# Nanobody mutations against a DUF4160 domain-containing protein

The target was a DUF4160 domain-containing protein from Lachnospiraceae.

Target sequence: MPVPQFNCFFGLRIFYWSKEGRPLEPIHFHVAKRPREHSTKVWILEDRSLKVEYISDDIDKKTLSRVLVMMEQYVNEYISEWEDFFGERATYIKDH

Starting nanobody, numbered sequentially rather than by an antibody scheme: EVQLVESGGGLVQAGGSLRLSCVASGITSSRPPVAWYRQPPGNERDWVATILRRGILYADSVKGRFTVSRDNAKNTLYLQMNSLEPEDTATYYCWDFNYDIWGQGTLVTVSS

All structures and binding outcomes described here were computed, and none came from an assay.

## Round 1

The predicted effect on binding of mutating R to N at position 53, R to Y at position 54 and F to L at position 97 was strongly detrimental. In the starting binder's CDR2, R53 had made a backbone hydrogen bond to target E72, while R54 lay against target L45, S49 and K51 and formed a salt bridge with D95. In CDR3, F97 had covered target V69, M70 and Q73. The variant could not be placed reliably, and the loss could not be assigned to one mutation.

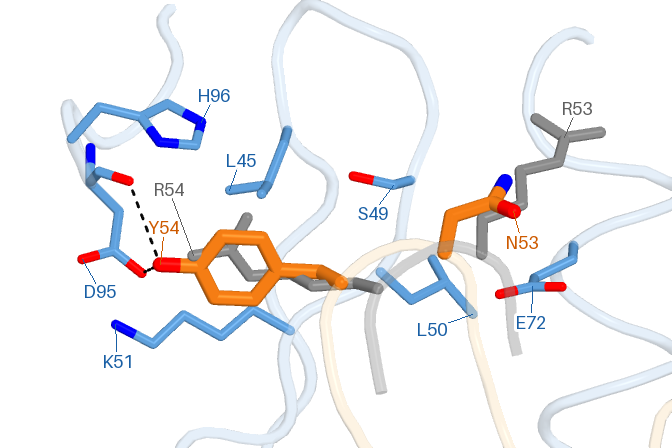
R to Y at position 54 and R to N at position 53 near target S49, K51, E72 and D95, with old side chains gray, new ones orange and target residues blue. These views use one predicted model apiece and draw its polar contacts as dashes; some don't hold up in repeat predictions, and the text doesn't count them.

## Round 2

The variant with R to P at position 53 seemingly had much lower predicted affinity than the parent. No dependable binding mode emerged. Proline lacks an amide hydrogen and restricts the backbone, so it may have disrupted the loop's hydrogen bond to target E72. It also removed a positive charge beside that acidic residue.

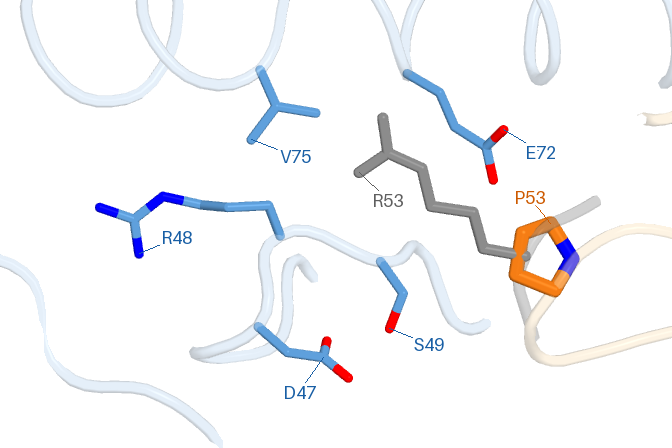
R to P at position 53, with target D47, S49 and E72.

## Round 3

Due to R to K at position 53 and N to T at position 98, the modelled interaction was reinforced. Binder K53 kept the positive charge and the contacts with target E72, and also rested against S49. In CDR3, T98 only grazed target Q73, to which N98 had been hydrogen bonded. The closer fit at position 53 may have outweighed that loss, although neither mutation was tested alone. This variant became the parent.

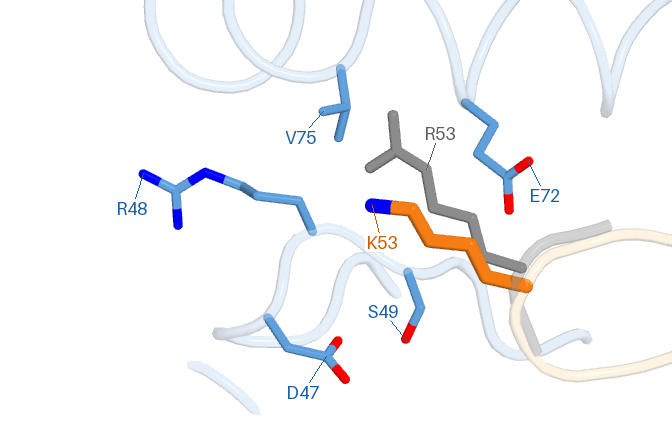
R to K at position 53, with target D47, S49 and E72.

## Round 4

The predicted affinity conferred by S to F at position 29 trailed far behind that of the parent. This CDR1 serine had made no persistent contact with the target, yet the variant had no reliable placement. The contacts did not explain the result.

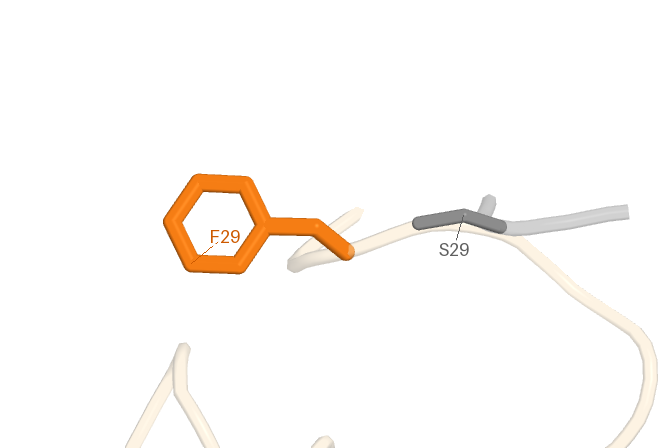
S to F at position 29, overlaid on the parent's pose, with no target residue near enough to draw.

## Round 5

Relative to the parent, the variant with L to A at position 57, F to I at position 97 and T to N at position 98 was predicted to bind much worse. It adopted a different pose. In CDR2, L57 had leaned on target L68, whereas A57 merely brushed L50 and L68. Binder I97 kept target V69 but lost M70 and Q73, and N98 did not recover its original hydrogen bond. Reduced nonpolar contact was a plausible cause.

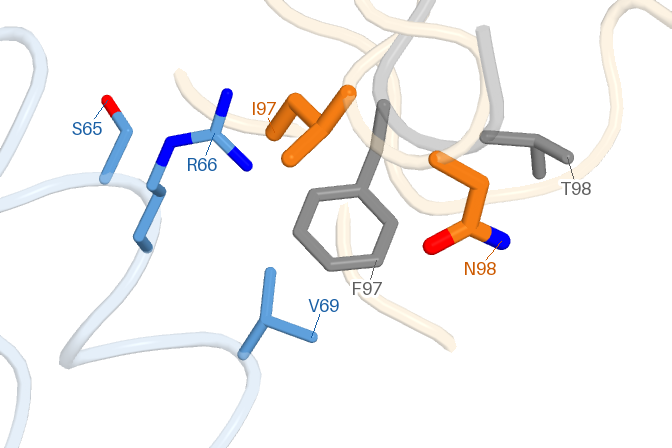
F to I at position 97 and T to N at position 98, with the parent overlaid on the new pose beside target S65, R66 and V69.

## Round 6

With R to G at position 54 and L to A at position 57, computed binding came out far weaker than for the parent. The parent's R54 had formed salt bridges with target D47 and D95 and a hydrogen bond to S49. Glycine could supply none of these, and alanine offered less surface to target L68. Either loss might explain why no convincing complex was found.

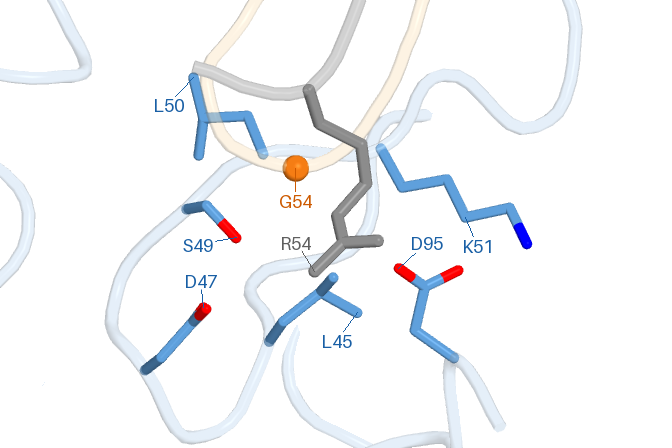
R to G at position 54, with target L45, D47, S49 and D95.

## Round 7

The predicted effect of T to Y at position 50, L to F at position 57 and F to Y at position 97 was severely detrimental to binding. In CDR2, the small T50 had sat against target S65 and hydrogen bonded to it. Each mutation added bulk facing the target helix that bears S65, L68 and V69, so crowding may have been why the variant's position was uncertain.

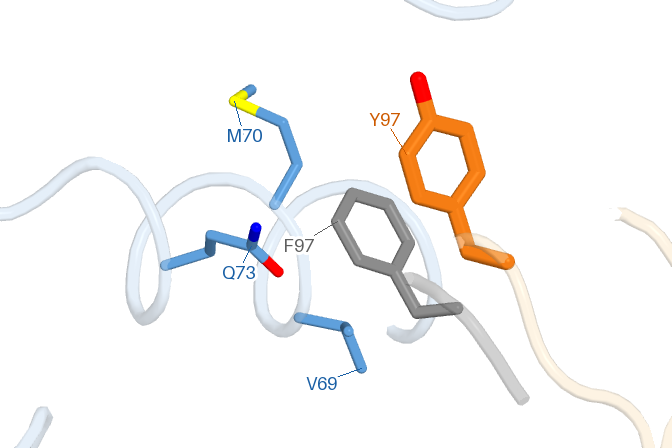
F to Y at position 97, overlaid on the parent's pose, with target V69, M70 and Q73.

## Round 8

For the variant with L to F at position 52, R to N at position 54 and T to S at position 98, modelled affinity appeared much lower than the parent's. No trustworthy pose was obtained. In CDR2, L52 had nestled against target L68, V69 and E72, where a rigid ring might fit poorly. Asparagine could not replace the salt bridges of binder R54, while T98 had little contact to lose.

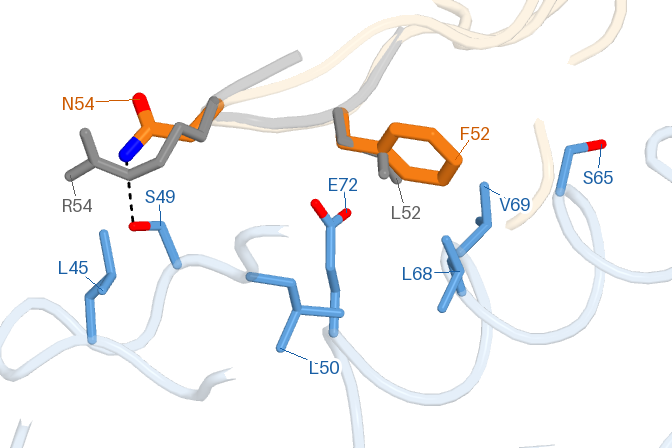
R to N at position 54 and L to F at position 52, with target L45, S49, L68, V69 and E72.

## Round 9

Owing to V to M at position 34, F to G at position 97 and Y to E at position 99, the predicted interaction was strengthened. None of the new residues touched the target consistently, although V34 in CDR1 and F97 had both contacted target V69. Binder R31 also lost its hydrogen bond to target Q73. However, binder P33 now met target V69, and L57 reached target L64. Removing the ring may have let the loops settle differently against the helix, but its role was not isolated. All three mutations were carried forward.

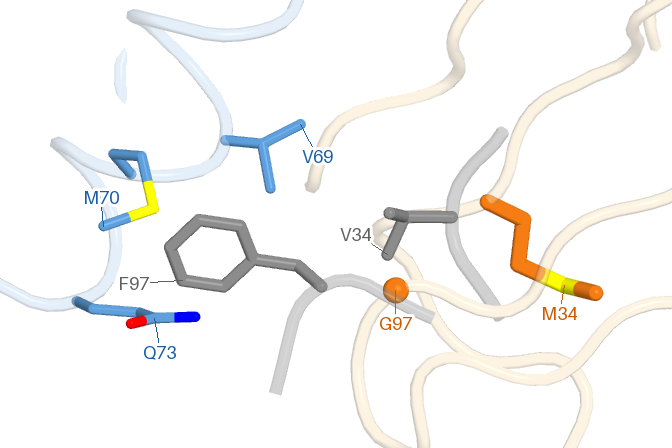
F to G at position 97 and V to M at position 34, with target V69, M70 and Q73.

## Round 10

The computed affinity conferred by L to N at position 52 fell far short of the parent's. The variant lacked a well-defined pose. Asparagine is close to leucine in size but polar, which suggested that target L68 and V69 called for a nonpolar partner.

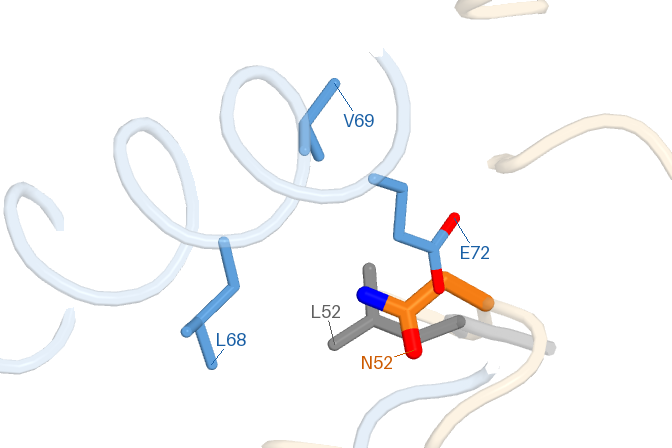
L to N at position 52, overlaid on the parent's pose, with target L68, V69 and E72.

## Round 11

Relative to the parent, the variant with L to I at position 52 was predicted to bind about equally well. Isoleucine retained target L68 and E72 but lost V69, while binder R54 gained close contact with target S49. An aliphatic side chain of the same size apparently sufficed. The parent was kept.

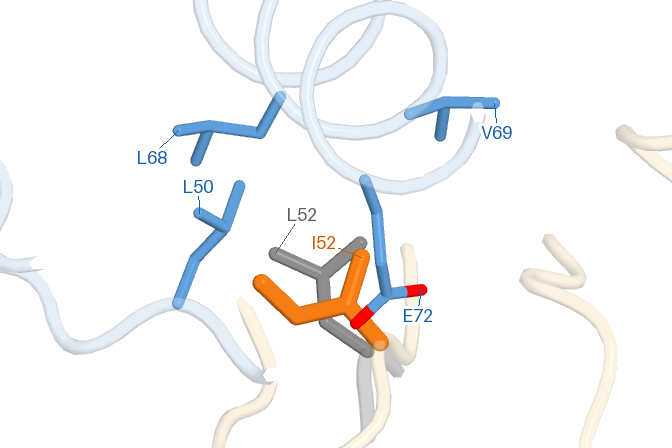
L to I at position 52, with target L50, L68, V69 and E72.

## Round 12

With L to R at position 52, R to Q at position 54 and L to S at position 57, predicted binding came out much weaker than for the parent. No credible binding mode remained. The binder had lost the leucines facing target L64, L68 and V69, along with the charge paired with target D47 and D95. Any attraction between the new arginine and target E72 apparently failed to compensate.

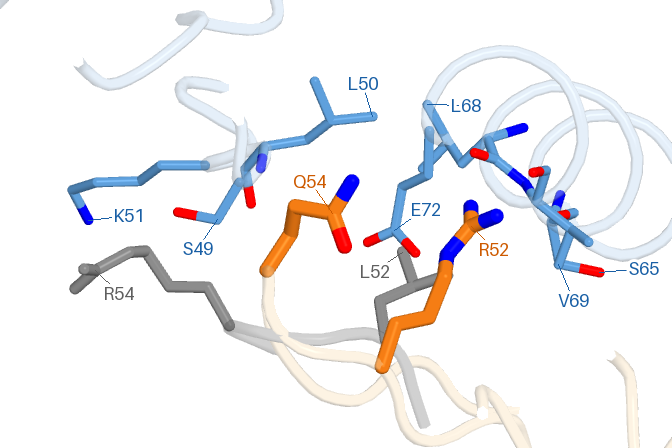
R to Q at position 54 and L to R at position 52, overlaid on the parent's pose, with target S49, K51, L68, V69 and E72.

## Round 13

The modelled effect of P to T at position 33 on binding was detrimental. This CDR1 position kept its contact with target V69 and gained a hydrogen bond to E72, and binder R54 moved against target S49. However, binder L52 lost target V69, and L57 lost target S65. Proline's rigidity may have supported packing that was worth more than the new hydrogen bond.

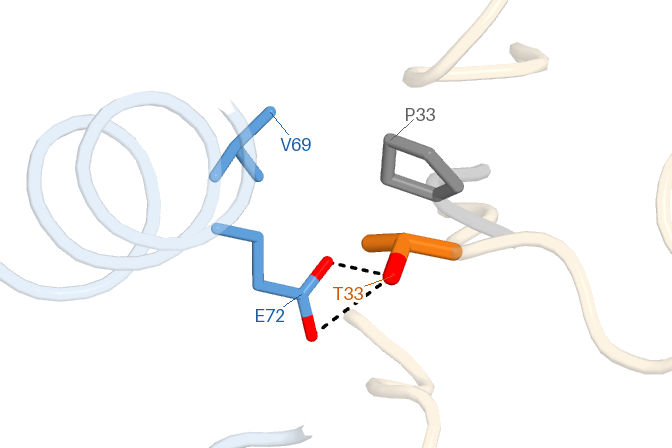
P to T at position 33, with target V69 and E72.

## Round 14

The variant with L to G at position 52 seemingly had far lower computed affinity than the parent. It could not be positioned with confidence. Glycine left no side chain to cover target L68 and V69, again suggesting a need for nonpolar bulk there.

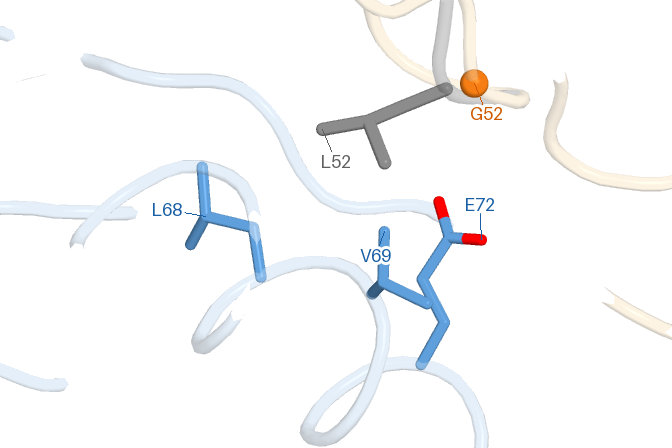
L to G at position 52, overlaid on the parent's pose, with target L68, V69 and E72.

## Round 15

Due to R to E at position 54, L to Y at position 57 and W to Y at position 95, the predicted interaction was badly undermined. No reliable complex was found. Glutamate would likely be repelled by target D47 and D95. The tyrosines also replaced binder residues fitted to the target helix: L57 against L64, S65 and L68, and W95 of CDR3 against V69. These effects could not be separated.

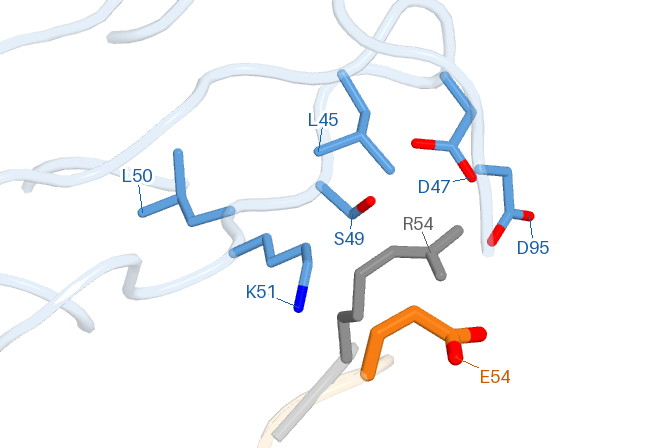
R to E at position 54, overlaid on the parent's pose, with target D47, S49, K51 and D95.

## Round 16

The predicted affinity conferred by R to N at position 31 exceeded that of the parent. Neither the parent's arginine nor the new asparagine at this CDR1 position held a lasting target contact, so the contacts left the gain unexplained. The mutation was retained.

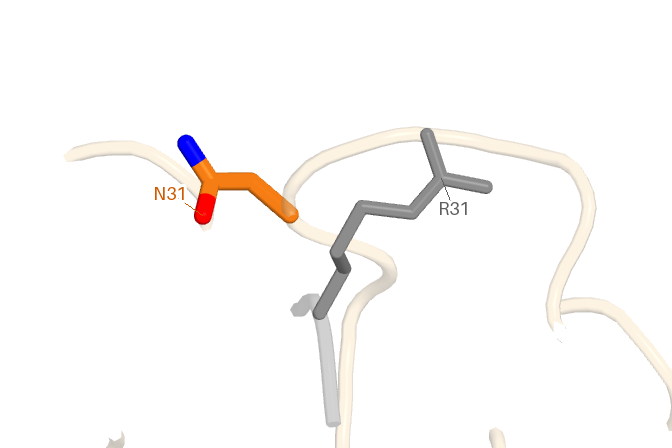
R to N at position 31, with no target residue near enough to draw.

## Final design and target preferences

The best design overall combined the mutations of rounds 3, 9 and 16. It had a confidently modelled interface and was predicted to bind far better than the starting nanobody.

Final sequence: EVQLVESGGGLVQAGGSLRLSCVASGITSSNPPMAWYRQPPGNERDWVATILKRGILYADSVKGRFTVSRDNAKNTLYLQMNSLEPEDTATYYCWDGTEDIWGQGTLVTVSS

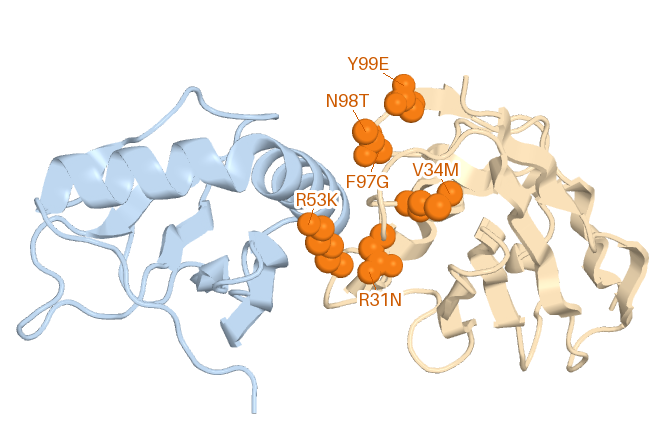
The final complex, with the target pale blue, the binder pale orange and side chains that differ from the start as orange spheres.

The predictions favored a compact nonpolar surface against target L64, L68 and V69, supplied by binder P33, L52, L57 and W95. Position 52 had the clearest requirement, accepting leucine or isoleucine but not asparagine or glycine. Proline was preferred to threonine at position 33. A large side chain was unnecessary at position 97, where the final glycine made a backbone hydrogen bond to target Q73.

Beside this patch, the predictions favored positive residues: K53 next to target E72, and R54 bridging target D47 and D95. Every variant that replaced binder R54 or L57 fared far worse, although each also carried other mutations. Binder T50 and framework W47 hydrogen bonded to target S65, while framework D46 and D60 formed salt bridges with target K62 and K61, respectively. The framework contacts were never varied, nor was binder K63, which lay near the like charge of target K61.

The changes to avoid, according to the predictions, were proline at position 53, phenylalanine at position 29, loss of aliphatic bulk at position 52 and, less certainly, loss of the positive charge at position 54 or aromatic residues at positions 50, 52 and 57.